# Reading a minibinder interface one replacement at a time

The target is an FCP1 homology domain-containing protein from unclassified Bacillota.

Target sequence: MINNIIFLDIDGVLNSDKYFSSIEDKEDTYTDPVAKLLLDIDMTKVKLLLKVVRISHAKIVISSTWRRMKLYPSIKEALINIGLPIVGETPFLEGQRGEEIRAYLADNQVDNFCIIDDEVFKDYQELEDNLIKTNFYQDGLTKEHANEVVKRLSK

Starting minibinder: KKTLKEKLKEAYEEAKARIDSASSSSSLAELKKSSYRAVKRIYRMGLLFFDDDDDDDDDDDDDDEDALALVERDLKRAFRVVLRAQ

Predicted starting complex, target first:
């Protein structure tokens, strides 16, 4: 069995400035903080990601700042219920994204992986070879990014 | 003796001021608008890290300070995109 892992950022991947511009008026009607946070996720991007994980037989490890929120367990459960195969989170090492990903790789069996992130962290170094870089100020995750993830995980 | 929410508010106001200080050329207008939106969203998300206003004391451990540091990093990135583009 091949363990394909996607290290997933959320901001600038499952959302974008275009998405937030399109929903500016809706946030005032919710009082439930979990519902408010879920509005920050663009469900069209979740649908793209669902296709990627199905085709690639991939699992998701959350690398995002979102994993540090007090409400993260509720958000994680909601995303799992939608169908995302979230199997864990990178450990917190003071926000050093590359070191956090390396720590996960050191402690877990990972055969192939991609990183989906809108930022190139200084400590990525060789991990940049595994990066599919999105852009928060454009579209976040696109079909072209999703196709590239499938290609890289098909080895 | 600043609370975490007061530190967050100061970082938010600084980010807005830095965007304001950038060139007013028409070529930056859309990027500045996008950066204001990003800064506002990051601030609102930061408020949710620390729960309601009533629970803002410092009896939490290093996890709350670590969360604040991540929010401050994201705010800085949002305004620096404008400064780098001018």
């Amino acid at each position: 069995m091949i363990n394909n892992i996607i290290f997933l950022d959320i901001d600038g991947v499952l959302n974008s400035d275009k998405y937030f511009s399109s929903i500016e008026d809706k946030e005032d009607t919710y009082t439930d903080p979990v519902a408010k946070l879920l509005l920050d996720i663009d469900m069209t991007k979740v649908k793209l990601l669902l296709k990627v994980v199905r085709i690639s037989h991939a699992k998701i490890v959350i690398s995002s700042t979102w994993r540090r929120m007090k409400l993260y367990p509720s958000i994680k459960e909601a995303l799992i219920n939608i169908g995302l195969p979230i199997v864990g989170e990178t450990p917190f090492l003071e926000g050093q994204r590359g070191e956090e990903i390396r720590a996960y790789l050191a402690d877990n069996q990972v055969d192939n992986f991609c990183i989906i992130d809108d930022e190139v962290f200084k400590d990525y170094q060789e991990l940049e070879d595994n990066l599919i870089k999105t852009n928060f100020y454009q579209d976040g995750l696109t079909k072209e990014h999703a196709n590239e993830v499938v290609k890289r995980l098909s080895k | 003796k600043k609370t975490l929410k007061e530190k967050l508010k100061e970082a938010y106001e600084e980010a807005k001021a830095r965007i304001d200080s950038a060139s007013s050329s028409s070529s930056l207008a859309e990027l500045k608008k996008s950066s204001y939106r990003a800064v506002k969203r990051i601030y609102r998300m930061g408020l949710l890290f620390f729960d309601d206003d009533d629970d803002d004391d410092d009896d939490d451990d290093d996890d709350d300070e670590d969360a604040l540091a991540l929010v401050e990093r994201d705010l800085k990135r949002a305004f620096r995109v404008v400064l780098r583009a001018q």

All structures here are computed, and each effect on binding is a prediction from the modelled interface, not a measurement.

## Around the target's D11, D40 and E119

What does R41Y, in the binder's helix 2, do to the starting design?

The variant is predicted to bind worse. R41 forms salt bridges with the target's D11 and D40 and lies against its F20. Tyrosine could cover F20 but has no charge to offer the acids, which may be why the variant has no reliable placement. The starting design remains the template, the best design so far, on which each step is made.

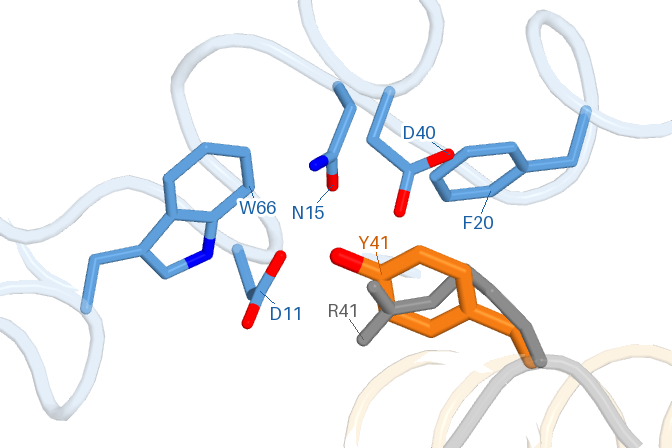
R41Y laid onto the earlier design's pose near the target's D11, F20 and D40, with the old side chain gray, the new one orange and target residues blue. In every panel, a dashed line is a polar contact in that particular model; the text counts only contacts that most of the models share.

How does R77K+A78V, in helix 3, compare?

The modelled interface deteriorates. R77 pairs with the target's E119, while A78 only grazes its Y137. Lysine keeps the charge but lacks arginine's broad, flat tip, and valine is less suited to a helix than alanine. Either could explain the uncertain docking, and neither is kept.

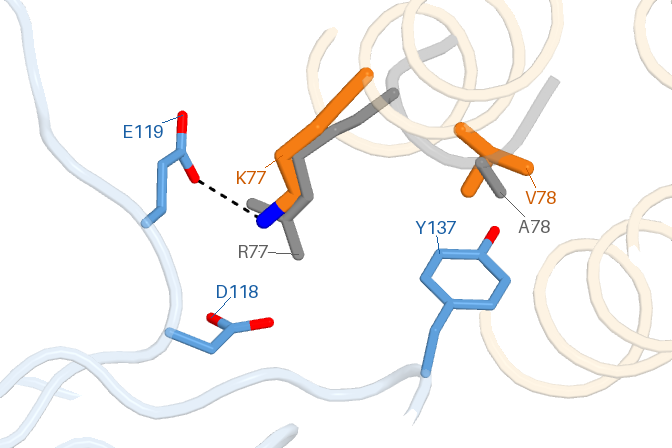
R77K+A78V beside the target's D118, E119 and Y137.

What follows from R44K+D66Y, one replacement in each of those helices?

This step is computed to be unfavorable, and the template stands. R44 has a salt bridge to the target's D40, and D66 rests on its F92. Tyrosine looks like a reasonable neighbor for phenylalanine, but the model cannot settle on a complex, so neither replacement can be judged alone.

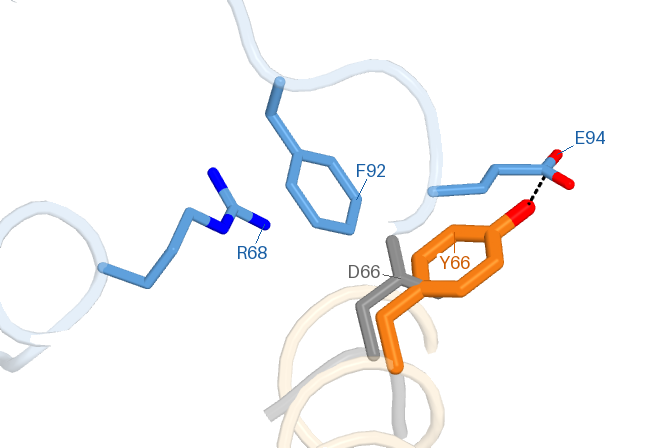
D66Y with the target's R68, F92 and E94.

And A38R, in helix 2?

This design is predicted to bind better and becomes the template. Alanine sits against the target's F136 and Y137. Arginine keeps the F136 contact and reaches the target's D118, so the gain plausibly comes from pairing an acid that alanine cannot reach. Nearby, the binder's R41 exchanges the target's D11 for E27, and the binder's L31 settles onto the target's Y137.

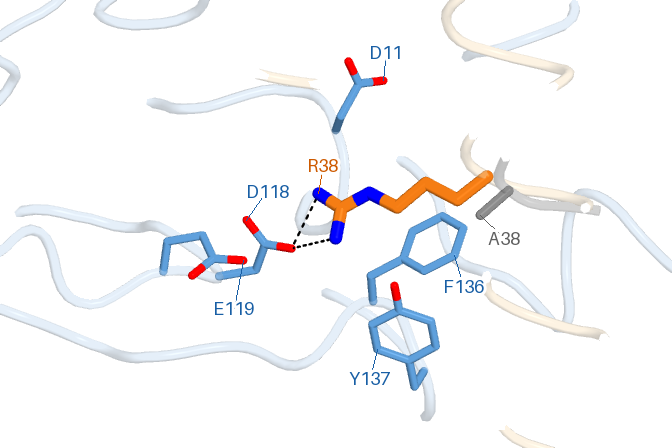
A38R among the target's D11, D118, E119, F136 and Y137.

What happens with R41Q?

The replacement is computed to be unfavorable and is dropped. Glutamine still lies on the target's F20 and hydrogen-bonds to its D11 and D40, but arginine's salt bridges to the target's E27 and D40 are gone. Together with the tyrosine result, this suggests that position 41 needs a positive charge and that polarity alone falls short.

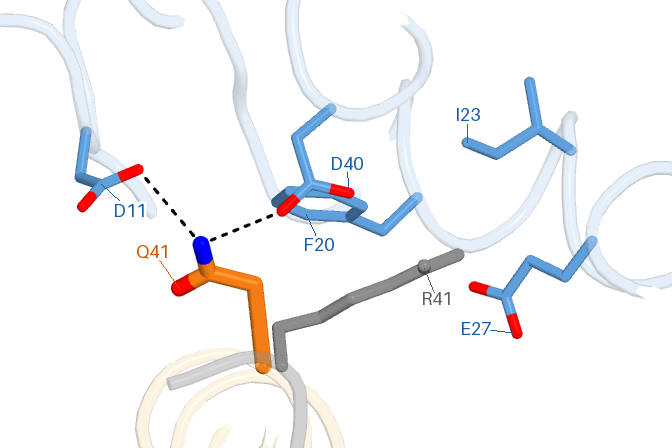
R41Q near the target's D11, F20, E27 and D40.

## The target's T65–R97 surface and the side facing helix 2

How does the template respond to D66L+L70E, in helix 3?

The modelled interface deteriorates, with no dependable pose, and the pair is discarded. In this template D66 pairs with the target's R68 and touches its F92, while L70 nestles against the target's T65, R68 and F92. The step removes a salt bridge and puts a charge on a nonpolar contact, and either could be costly.

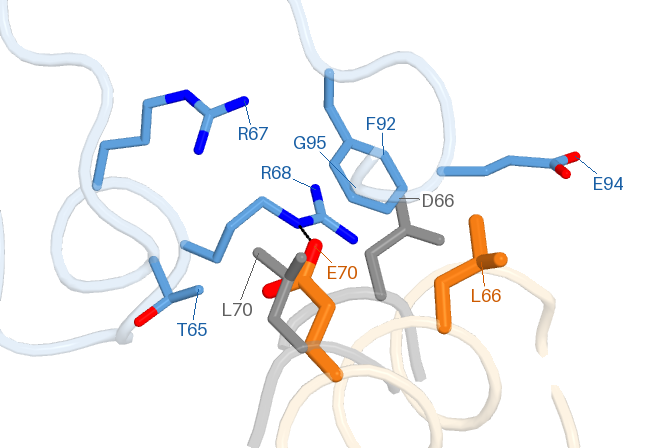
D66L+L70E facing the target's T65, R68 and F92.

What about D52E+R73K, in the binder's loop and helix 3?

Although both charges are preserved, the variant is predicted to bind worse and is set aside. Position 52 only skims the target with either acid. R73 hydrogen-bonds to the backbone of the target's G95 and leans on its F121, despite the like charge of the target's R97 nearby. Lysine loses these contacts and merely brushes the target's E94, making it the likelier cause, though it is not tested alone.

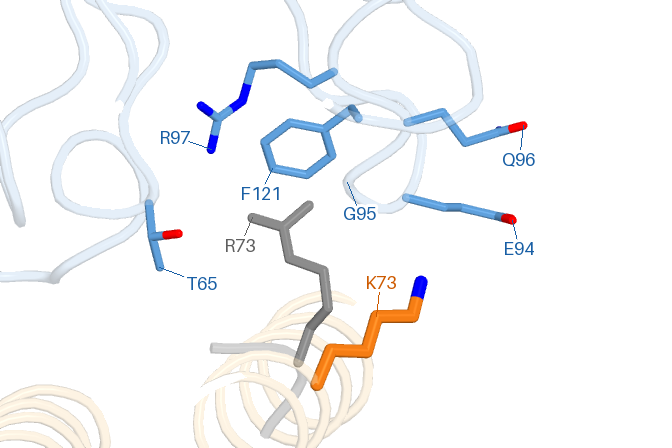
R73K near the target's E94, G95, R97 and F121.

Where does R38F+L48A, in helix 2, lead?

It leads to a design predicted to bind far worse, so the template stays. Phenylalanine cannot reproduce R38's salt bridge to the target's D118, and alanine is probably too short to preserve L48's contact with the target's K36. With no trustworthy pose, the two losses cannot be weighed separately.

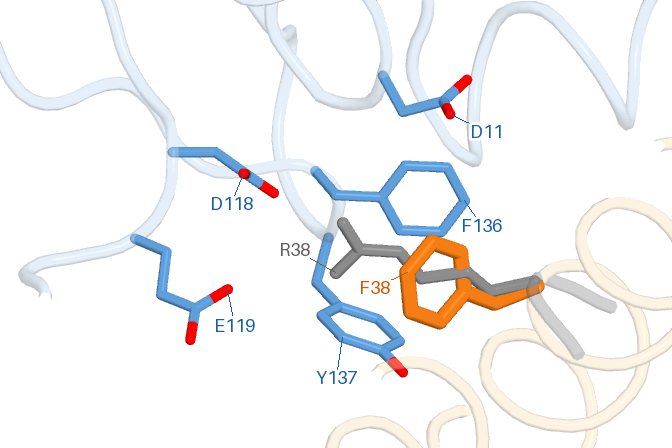
R38F beside the target's D118, E119, F136 and Y137.

What is the effect of L70G by itself?

The modelled interface deteriorates sharply, and leucine is retained. Glycine removes the side chain that fits against the target's T65, R68 and F92, and it also tends to loosen helices. Both effects could leave the binder without a definite placement. The earlier glutamate result is also consistent with a need for nonpolar bulk here.

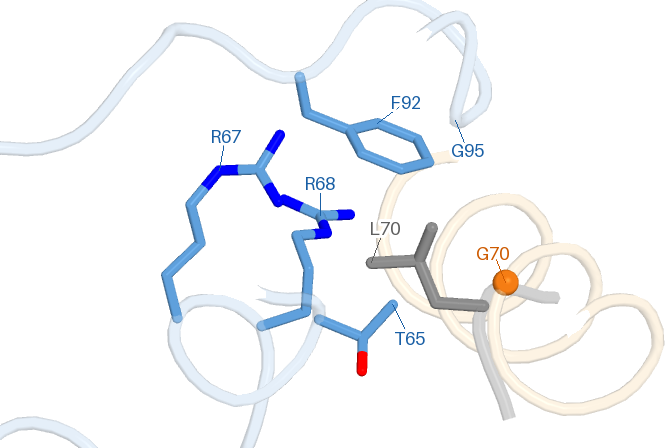
L70G opposite the target's T65, R68 and F92.

## The target's D17–E27 helix, L37 and F92

How does R38N+R44Y fare?

This pair is computed to be strongly unfavorable and goes no further. In the template, R38 pairs with the target's D118 and R44 with its E27. Both replacements are neutral, so helix 2 probably loses much of its attraction to this acidic surface, and its position becomes uncertain.

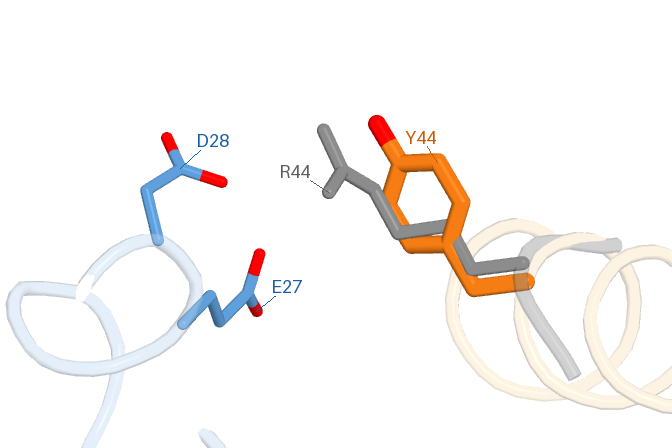
R44Y laid onto the earlier design's pose near the target's E27 and D28.

What comes of R37K+A78V?

The variant is predicted to bind much worse and is not kept. R37, in helix 2, bridges the target's D17 and E24 while lying along its F20 and S21. Lysine may be unable to span that arrangement. However, A78V appears in both this step and an earlier unfavorable one, and the unresolved docking cannot clear it of blame.

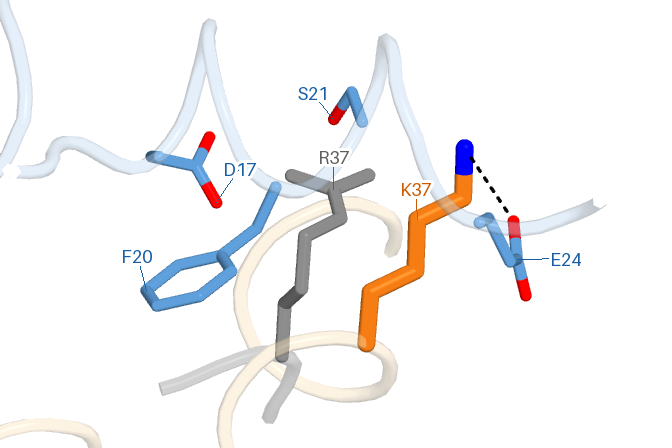
R37K with the target's D17, F20, S21 and E24.

How do the helix 2 neighbors R44N+M45I behave?

The modelled interface deteriorates, leaving the template unchanged. Asparagine gives up R44's salt bridge to the target's E27. Isoleucine is shorter and stiffer than M45, which reaches the target's L37 and W66. Lost charge and lost reach are both plausible causes, but there is no firm pose to check.

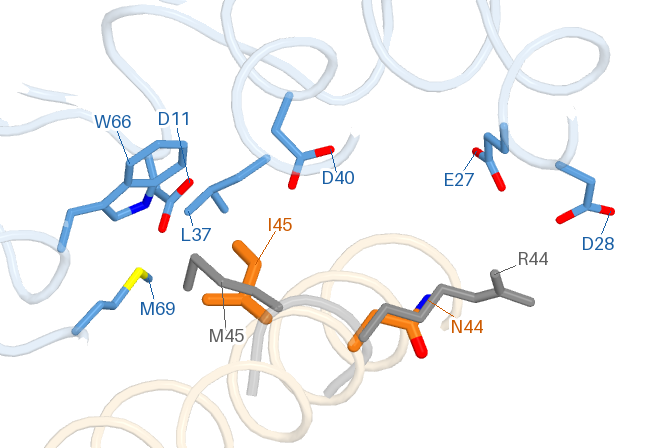
R44N+M45I near the target's E27, L37, D40 and W66.

What does D66W+R77Q do in helix 3?

It is computed to be unfavorable and is dropped. The template pairs D66 with the target's R68 and R77 with its E119, and neither new residue can form a salt bridge. The docking is again unclear. Tyrosine, leucine and tryptophan at position 66 all appear in unfavorable steps, though always with a second replacement.

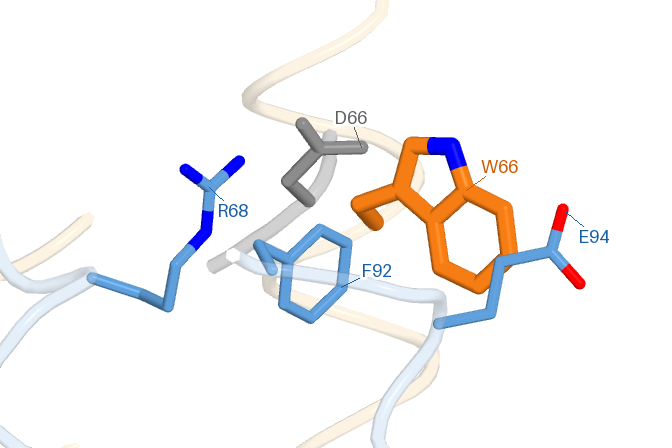
D66W beside the target's R68, F92 and E94.

## Around the target's R68, M69 and D17

What changes with A67V, in helix 3?

Predicted binding is about the same, so alanine stays. Both side chains touch the target's R68, and the extra bulk finds no new partner. A hydrogen bond from the binder's D74 to the target's T65 disappears without evident cost.

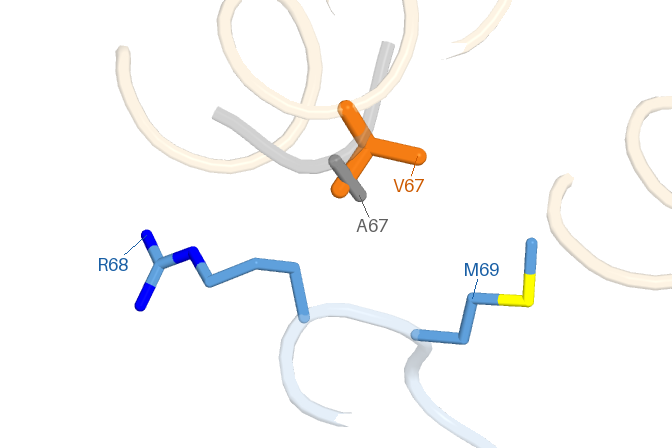
A67V next to the target's R68 and M69.

And R37H, made alone?

The variant is predicted to bind far worse, and arginine is retained. Histidine is shorter and mostly neutral, so it is unlikely to bridge the target's D17 and E24, and the model finds no convincing placement. This isolates the importance of position 37. The lysine result hints that arginine's shape matters along with its charge.

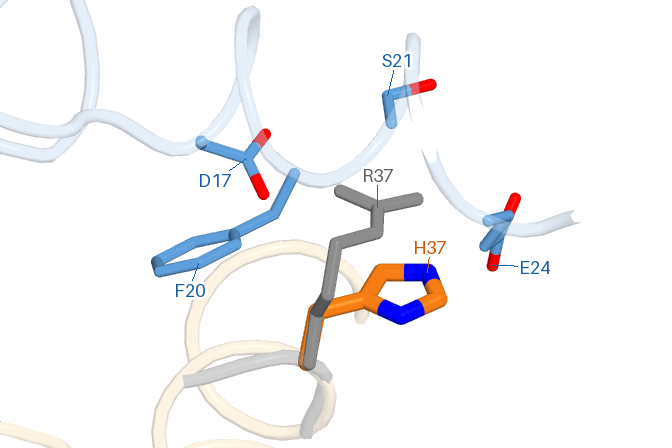
R37H laid onto the earlier design's pose near the target's D17, F20, S21 and E24.

What results from M45R+F49M, in helix 2?

The modelled interface improves greatly, and this becomes the template. R45 keeps methionine's contacts with the target's L37 and W66 and adds salt bridges to its D11 and D40. A long nonpolar stem with a charged tip seems to suit this mixed pocket. M49 touches the target's M69 as phenylalanine did, and the binder's K40 gains a salt bridge to the target's E27. R45 is the more obvious explanation, but the two replacements are not separated.

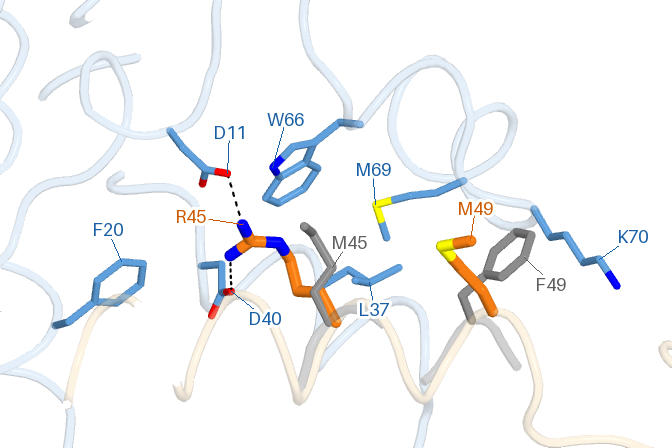
M45R+F49M among the target's D11, L37, D40, W66 and M69.

How does S34A+F50L, in helix 2 and the following loop, compare?

The design is predicted to bind better, and both replacements are carried forward. A34 loses serine's hydrogen bond to the target's D17 but still rests against the target's D17 and Y137. L50 faintly touches the target's K70, where phenylalanine had no consistent partner. These contacts hardly explain the gain. Alanine may steady the helix, and the binder's R38 now also pairs with the target's E119, but credit cannot be assigned.

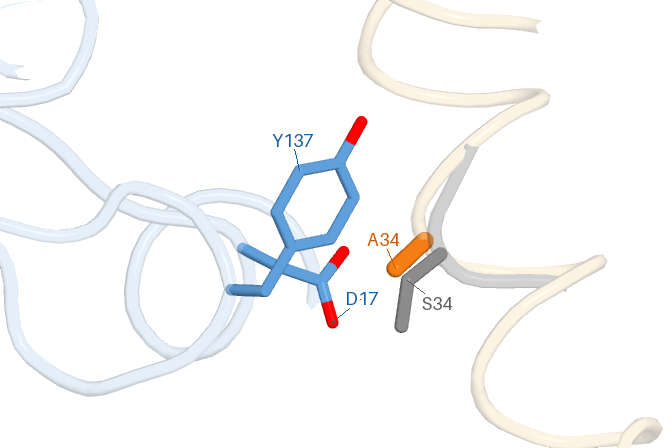
S34A beside the target's D17 and Y137.

## The whole interface

The best design overall carries S34A+A38R+M45R+F49M+F50L. It has a confidently modelled interface and is predicted to bind far better than the start.

Final minibinder: KKTLKEKLKEAYEEAKARIDSASSSSSLAELKKASYRRVKRIYRRGLLMLDDDDDDDDDDDDDDEDALALVERDLKRAFRVVLRAQ

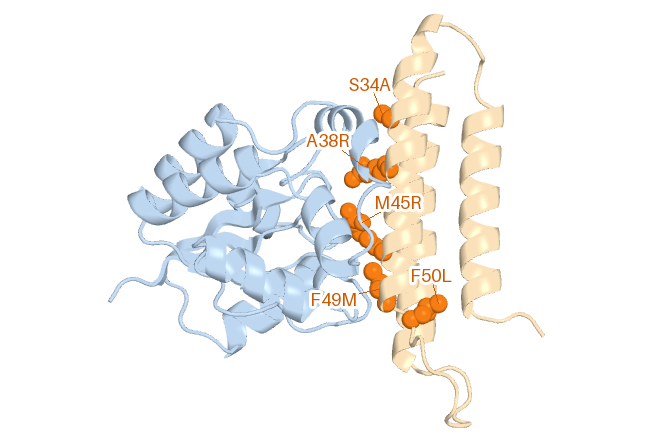
The final complex, with the target pale blue, the binder pale orange and side chains that differ from the start as orange spheres.

The predictions favor a row of arginines on the binder's helix 2, facing the target's acids. R37 meets D17 and E24, R38 meets D118 and E119, R41 meets E27 and D40, and R45 meets D11 and D40. Their long side chains also cover the target's F20, F136 and W66. Single replacements support arginine at 37, 38 and 41, while the evidence at 45 comes from a pair.

Around this charged core, the models favor nonpolar contacts: the binder's L48 and M49 at the target's M69, L70 at the target's T65 and F92, and L31, A34 and V81 at the target's Y137. Paired steps more tentatively favor keeping the binder's R44, D66, R73 and R77.

The changes to avoid, on these predictions, are neutralizing the interface arginines and stripping the side chain from position 70. Lysine should not be assumed to stand in for arginine, since every step containing that exchange is predicted to bind worse.